Side-chain replacements in a minibinder against a bacterial ABM domain protein

A tryptophan on a β-strand, flanked in sequence by a serine and a glutamate, was the most distinctive residue of the binding site, which combined that strand with a helical surface. The target was a bacterial ABM domain-containing protein, and the binder an 84-residue helical minibinder. All structures and binding outcomes here were computed, and none was measured.

Target sequence: MSVLTIIARLKAKPGHEADLERELSALLAPTRAEKGCIQYDMHRSHQDPGLFYFYENWESRELWNDHMKTPHITGFGAKQGDLAESWELFEGEKVG

Starting design: DELEERFEETAREVRALTEGVEESDDYSDYGFRDKTGNELTYEEAAGLLTMKLYSFSWNASPETKKEAKRLRKKLQAVLKKIQQ

A model of the two together, with the target as the first chain:
């Protein structure tokens, strides 16, 4: 199986930038402890304080699917509609 | 094929959830469970499906992207209804 790369982009609703950052930051430790998590790095935009990127590498798509079902992710999922106005999610693999 | 299969599965789950909320609150038989096997609340299930639909925001055909967006709007109505 090849390593799965995920690049996720989240944009906070106006006025919810700090709340979104806090909730996303809370995912870091439990996600990094998951089986199959190679890398899980959160980034904040210099130009937009409510814009965050995740750079992730997972041992397999199956293990990333498991990650999406963890209580910390499903718990965030219940909150995301109040905090984030948009998402984008790239799924791919390293080629260089 | 594989991407289309994943989208159709997600779309089916979205329809099951949205139809359940419109007709009744009992959707526990839809199989929305976390990794530990615990049943998800409506809010958790709707949020999970919304996040899964964003998987089709980048690599999918224009048609799939449009339908994924339509389904996300449908789920937002469910979330609004639940939050009342």
């Amino acid at each position: 199986m090849s390593v799965l790369t995920i690049i996720a982009r989240l944009k906070a609703k106006p006025g919810h930038e700090a709340d979104l950052e806090r909730e996303l930051s809370a995912l870091l430790a439990p996600t990094r402890a998951e089986k199959g998590c190679i890398q899980y790095d959160m980034h904040r935009s210099h130009q937009d304080p409510g814009l965050f990127y995740f750079y992730e590498n997972w041992e397999s798509r199956e293990l990333w699917n498991d990650h999406m079902k963890t209580p910390h992710i499903t718990g965030f999922g219940a909150k995301q509609g109040d905090l984030a106005e948009s998402w984008e999610l790239f799924e791919g693999e390293k080629v260089g | 094929d594989e991407l289309e299969e994943r989208f159709e599965e997600t779309a089916r789950e979205v329809r099951a959830l949205t139809e359940g909320v419109e007709e009744s609150d009992d959707y526990s038989d839809y199989g929305f469970r976390d990794k530990t096997g615990n049943e998800l609340t409506y809010e958790e299930a709707a949020g999970l499906l919304t996040m899964k639909l964003y998987s089709f925001s980048w690599n999918a055909s224009p048609e799939t992207k449009k339908e994924a967006k339509r389904l996300r709007k449908k789920l937002q109505a469910v979330l609004k209804k639940i939050q009342q």

In the starting model, binder Tyr54 and Met51, both in helix 2, lay against that tryptophan, target Trp87, while binder Leu48 met target Met68. The loop after helix 2 hydrogen-bonded to the backbone of the target strand through binder Ser57 and Asn59. Binder Arg6 and Ser55 both engaged target Glu91. This design was the first running best, and all replacements were made in the binder.

Trp58Arg left computed binding about the same. The tryptophan, in the loop after helix 2, had rested against target Glu88, Leu89 and Phe90. Arginine exchanged that packing for a salt bridge to Glu88, and binder Lys35 stopped packing against target Lys69. The charge pair may have roughly repaid the lost nonpolar contact. The starting design remained the running best.

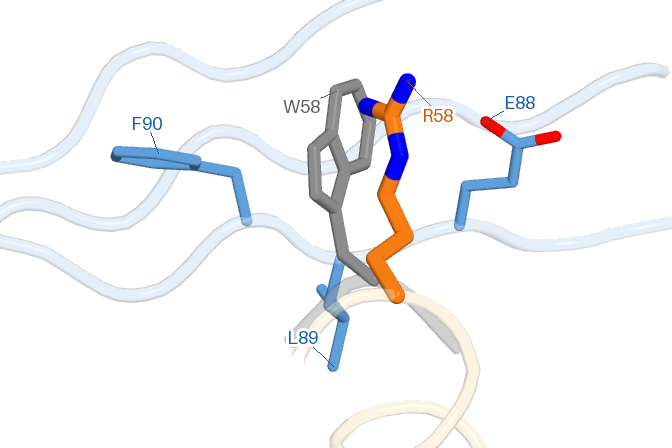
Trp58Arg beside target Glu88, Leu89 and Phe90, with the old side chain in gray, the new one in orange and target residues in blue. These views use one predicted model apiece and draw its polar contacts as dashes; the text counts only contacts that most of the models share.

The Thr50Pro mutant was predicted to bind worse. Thr50 had only grazed target Gln80, yet the mutant could not be placed reliably on the target. Proline lacks the amide hydrogen that a helix needs, so the likely cause was distortion of helix 2, which held much of the interface.

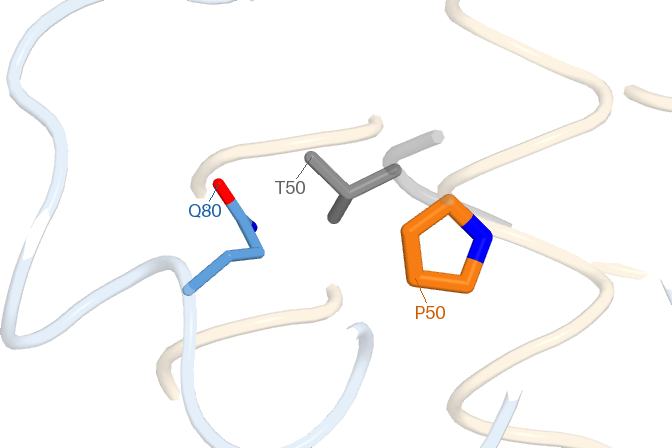
Thr50Pro near target Gln80.

Tyr54Met together with Trp58His made no appreciable difference to predicted affinity. Met54 kept the tyrosine's contact with target Trp87 and added target Leu89, while His58 held target Leu89 and Phe90 but gave up Glu88. Elsewhere, binder Leu48 and Thr50 gained contacts, and binder Lys35 and Leu40 lost some. Gains and losses may have cancelled, and the pair was not kept.

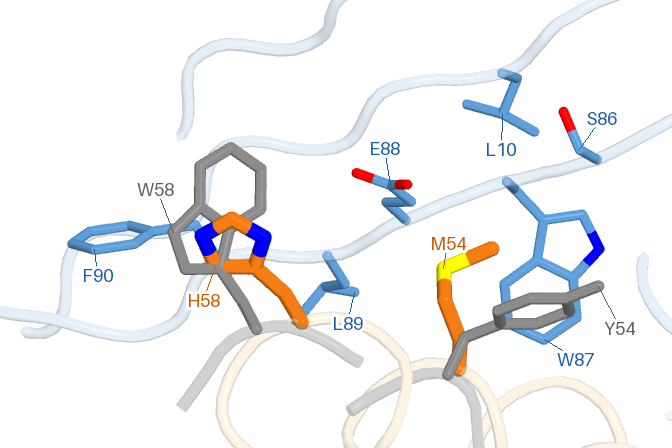
Tyr54Met and Trp58His with target Trp87, Glu88, Leu89 and Phe90.

With Tyr54Met alone, computed binding went up. The methionine again reached both target Trp87 and Leu89, suggesting that a flexible nonpolar chain fitted this part of the strand better than a rigid ring. Binder Leu48, Thr50 and Met51 picked up target Lys69, Gln80 and Ile73, respectively, although binder Lys35 lost target Lys69 and binder Leu40 lost target Thr74. By comparison, His58 appeared to have offset this benefit in the preceding mutant. Tyr54Met became the running best.

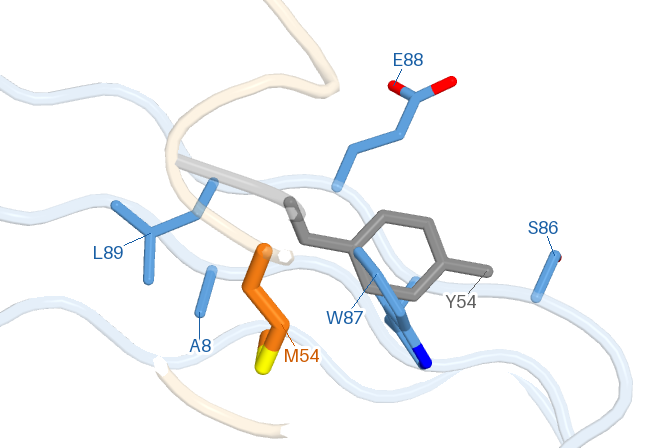
Tyr54Met among target Ala8, Ser86, Trp87, Glu88 and Leu89.

Combining Trp58Ser with Arg72Phe gave a poorer predicted binder. The small serine retained only target Phe90 from the tryptophan's patch. Arg72, in binder helix 3, had leaned on target Trp87 and hydrogen-bonded to target Gln80 and the backbone of Ala84 and Glu85. Phenylalanine touched Gln80 and Trp87 but could not supply those bonds. The links from binder Arg6 and Ser55 to target Glu91 also disappeared, as did the contact of binder Met54 with target Leu89. Either replacement could have been responsible.

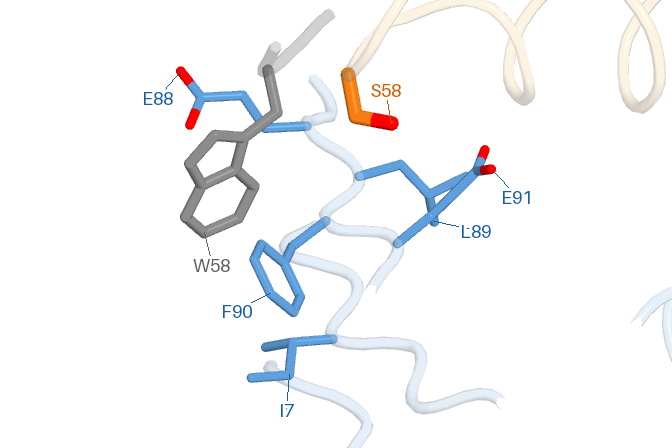
Trp58Ser with target Glu88, Leu89, Phe90 and Glu91.

Leu48Trp was predicted to bind about as well as the running best. From helix 2, both side chains lay against target Met68 and Lys69, and the mutant added a hydrogen bond from the backbone of binder Arg33 to target Lys69. There seemed to be room for the large ring, but it found no new partner, and Leu48 stayed.

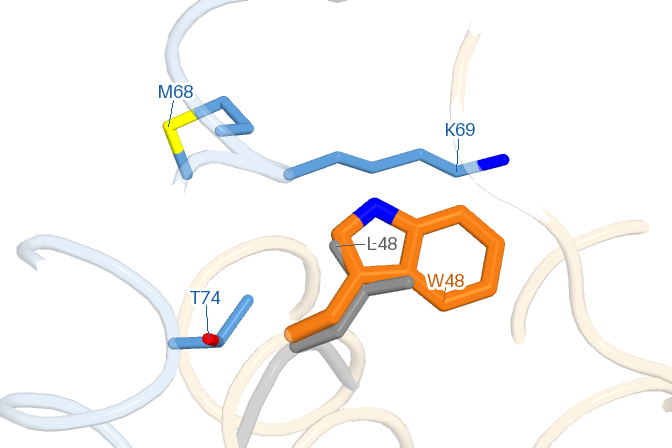
Leu48Trp next to target Met68, Lys69 and Thr74.

Predicted affinity decreased with Leu48Phe and Ser57Val. Phe48 preserved the leucine's contacts with target Met68 and Lys69. In the loop, Val57 still touched target Glu88 but, having no hydroxyl, lost the serine's hydrogen bond to the backbone of target Leu89. Since position 48 had tolerated tryptophan, that missing bond was the likelier cause, though neither replacement was tested alone.

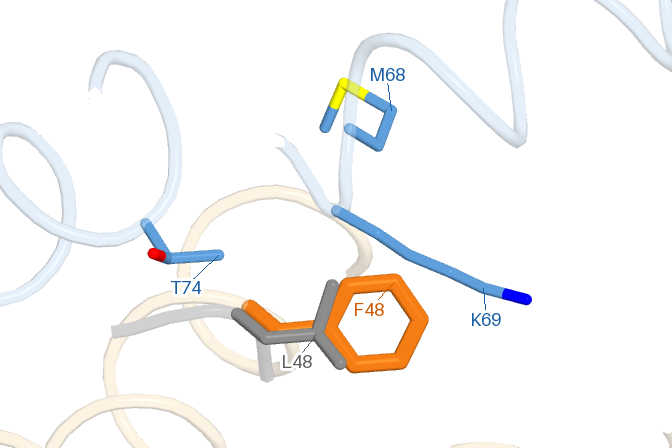
Leu48Phe with target Met68, Lys69 and Thr74.

For Trp58Glu with Arg72Phe, computed binding went down sharply. No dependable model of the complex emerged, so the new contacts were unknown. Glutamate would have put a negative charge near target Glu88 in place of a broad nonpolar surface, while phenylalanine again removed the arginine's hydrogen-bonding group. Repulsion might explain why this pair fared worse than the one containing Ser58.

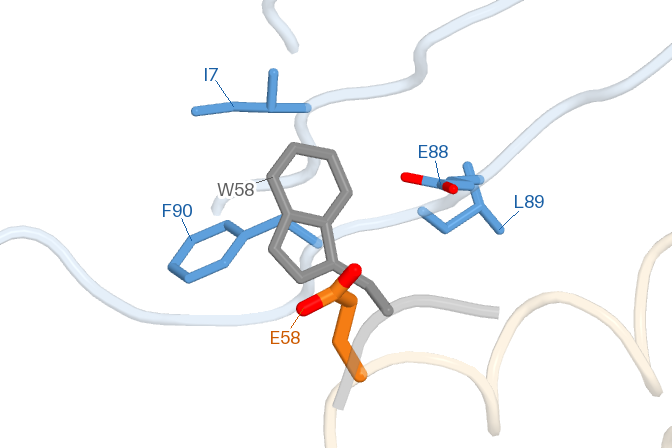
Trp58Glu beside target Ile7, Glu88, Leu89 and Phe90.

Arg72Thr on its own was predicted to diminish binding greatly, and the binder's position became uncertain. Threonine was probably too short either to cover target Trp87 or to reach target Gln80 and the backbone of Ala84 and Glu85. Arginine offers a long aliphatic stem and a tip rich in hydrogen-bond donors, a combination that neither threonine nor phenylalanine could match.

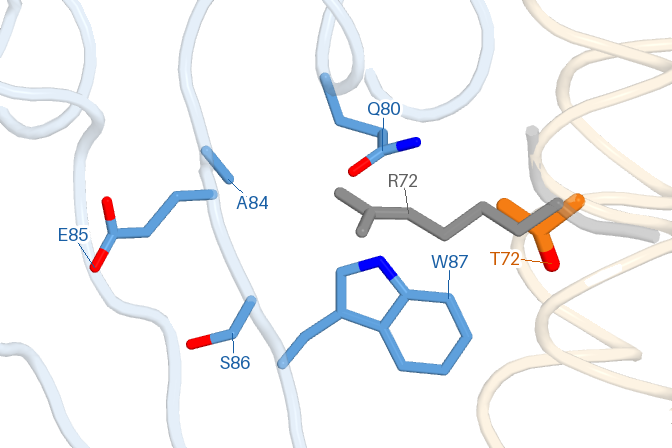
Arg72Thr with target Gln80, Ala84, Glu85, Ser86 and Trp87.

The mutant carrying Thr36Asp and Trp58Ile was a better predicted binder. Loop position 36 had no persistent contact with the target before or after. Ile58 covered target Glu88, Leu89 and Phe90 just as tryptophan had, so an aromatic ring was not needed to span that patch. The contacts did not explain the gain, and it could not be assigned to either replacement. Both joined Met54 in the running best.

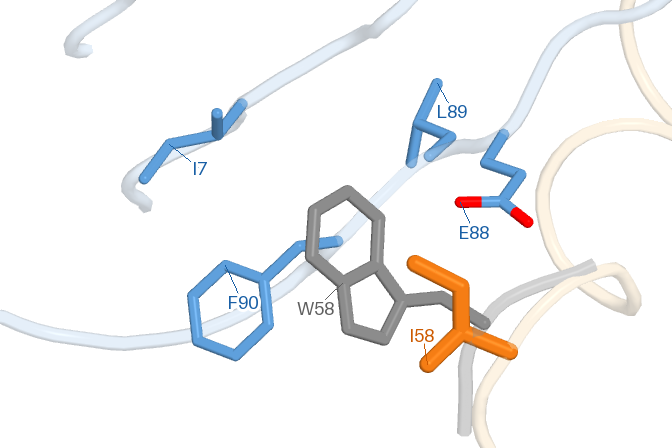
Trp58Ile alongside target Ile7, Glu88, Leu89 and Phe90.

Met54Ile plus Ile58Phe was predicted to bind far worse. The old residues had together covered the target strand from Trp87 to Phe90, whereas the mutant gave no trustworthy bound arrangement. Position 58 had already accommodated rings, so suspicion fell more on Ile54, whose β-branched chain is shorter and stiffer than methionine's. The two effects were not separated, however.

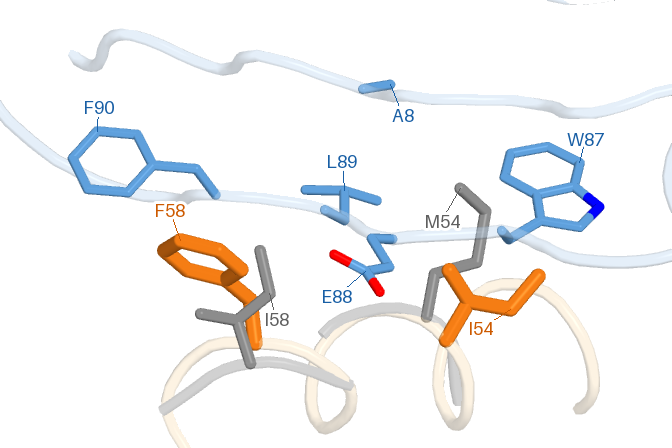
Met54Ile and Ile58Phe with target Trp87, Glu88, Leu89 and Phe90.

Arg6Glu brought a large decrease in predicted affinity. From helix 1, Arg6 had formed a salt bridge with target Glu91 while sitting close to the like charge of target Arg61. With the charge reversed, the binder could not be docked with any certainty. Any attraction to Arg61 was apparently outweighed by the loss of the bridge and by repulsion from Glu91.

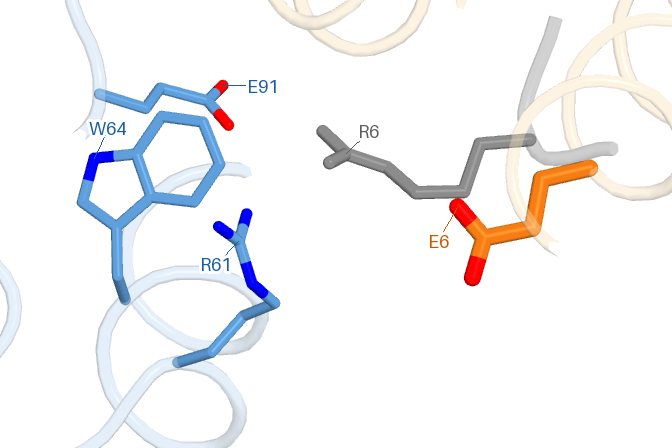
Arg6Glu near target Arg61, Trp64 and Glu91.

Computed binding went down steeply with Lys52Val. This helix 2 lysine had only brushed target Met68, and valine made no lasting contact, but the whole binder shifted. Binder Tyr42, Ala46 and Leu53 met target Ala78, Thr74 and Gln80, while binder Lys35, Glu43 and Leu48 left target Asp66, Ala78 and Lys69, in each case respectively. The lysine's own contact hardly accounted for so large an effect. It may have helped maintain the binder's shape or orientation.

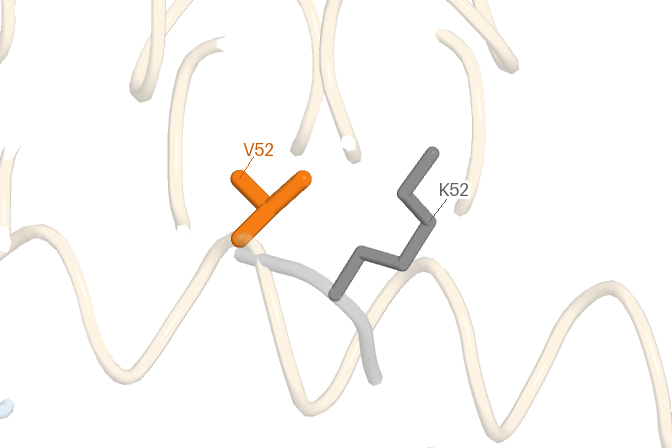
Lys52Val, with the old binder laid onto the new pose and no target residue near enough to draw.

Arg6Asn and Leu79Ile together were predicted to diminish binding. The short, neutral Asn6 lost the salt bridge to target Glu91 and found no steady partner. In helix 3, Ile79 touched target Ala78 as leucine had, but nearby binder Gln83 lost its hydrogen bond to that alanine's backbone. Binder Met51 gained contact with target Met68. The missing bridge was a plausible cause, although Ile79 may have contributed.

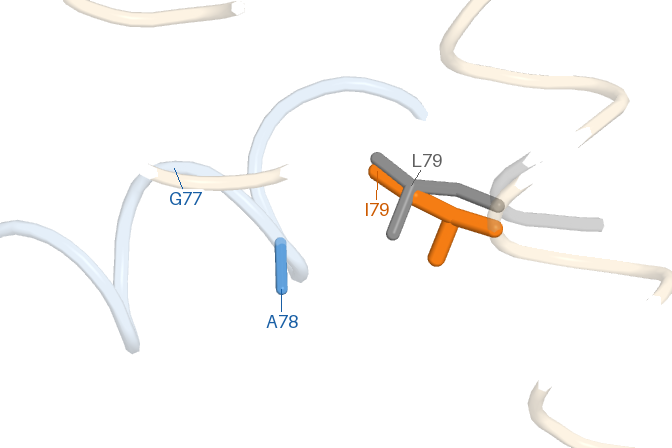
Leu79Ile beside target Gly77 and Ala78.

Arg6Gln produced a much poorer predicted binder, with no reliable placement on the target. Glutamine is fairly long and can donate hydrogen bonds, but it cannot form a salt bridge with target Glu91. Removing the positive charge thus seemed costly even when no negative charge took its place.

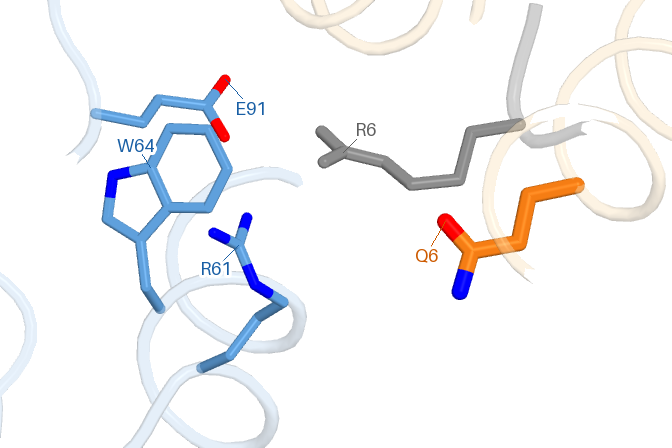
Arg6Gln with target Arg61, Trp64 and Glu91.

When Arg6Val was paired with Lys52Ala, predicted affinity decreased greatly. Neither new residue engaged the target consistently, so the bridge to target Glu91 and the light touch on target Met68 were gone. The binder moved: its Met51 traded target Phe76 for Met68 and Thr74, its Thr50 met target Gly77, and its Lys35 and Glu43 left target Asp66 and Ala78. The shift echoed Lys52Val, even though alanine suits helices well, but the effects of the two replacements could not be told apart.

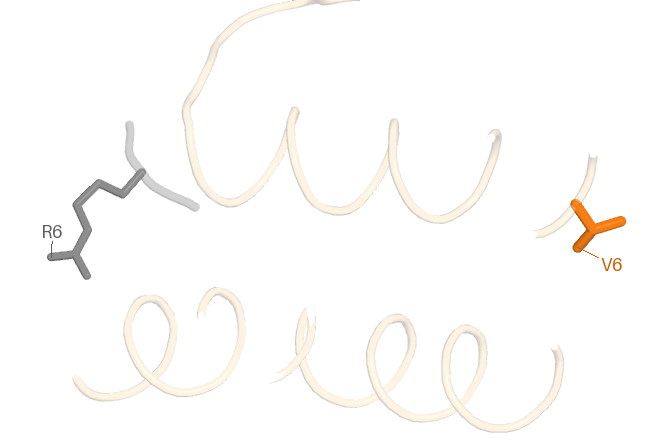
Arg6Val, with the old binder superposed on the new pose and no target residue within drawing range.

Glu44Arg was predicted to boost binding. The glutamate in helix 2 had scarcely reached target Thr74. Arginine lay along target Thr74 and Gly75 and hydrogen-bonded to Thr74 and to the backbone of target Pro71. Binder Lys35 also regained its packing and backbone hydrogen bond with target Lys69. The longer chain probably helped by bringing donors to oxygen atoms on the target helix. This mutant became the running best.

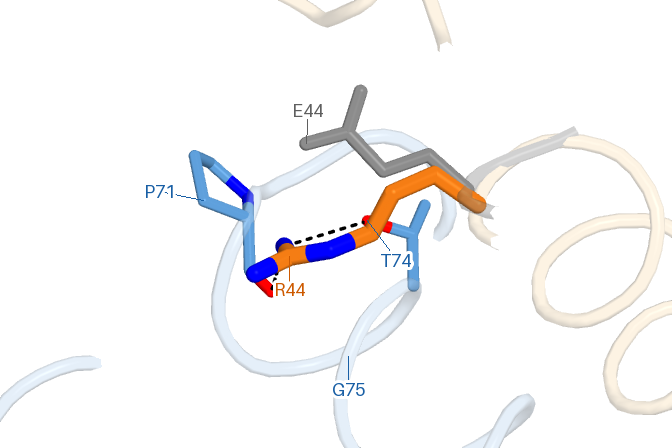
Glu44Arg with target Pro71, Thr74 and Gly75.

The best design overall carried Thr36Asp, Glu44Arg, Tyr54Met and Trp58Ile. It was predicted to bind far better than the start, and its interface was modelled with confidence.

Final design: DELEERFEETAREVRALTEGVEESDDYSDYGFRDKDGNELTYERAAGLLTMKLMSFSINASPETKKEAKRLRKKLQAVLKKIQQ

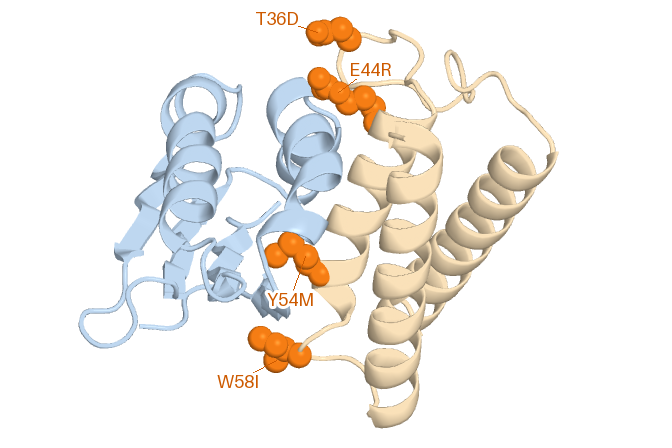
The whole final complex, with the target in pale blue, the binder in pale orange and the side chains that differ from the start as orange spheres.

The predictions favored nonpolar cover for the target strand: a flexible methionine at binder position 54 against target Trp87 and Leu89, and a hydrophobic residue at binder position 58 across target Glu88, Leu89 and Phe90. Isoleucine served there, though its advantage was seen only together with binder Asp36. Binder Leu48 and Met51 covered the target's helical surface, and extra bulk at position 48 brought no gain.

Around that core, the predictions favored three binder arginines: Arg6 paired with target Glu91, Arg44 bonded to target Pro71 and Thr74, and Arg72 lying against target Trp87. They also supported keeping the small hydroxyl side chains of binder Ser55 and Ser57, which bonded to target Glu91 and the Leu89 backbone. They argued against proline at binder position 50, loss of the positive charge at 6, and shorter side chains at 52 or 72. Less certainly, because each came with a second replacement, they disfavored isoleucine at 54, valine at 57, and serine or glutamate at 58.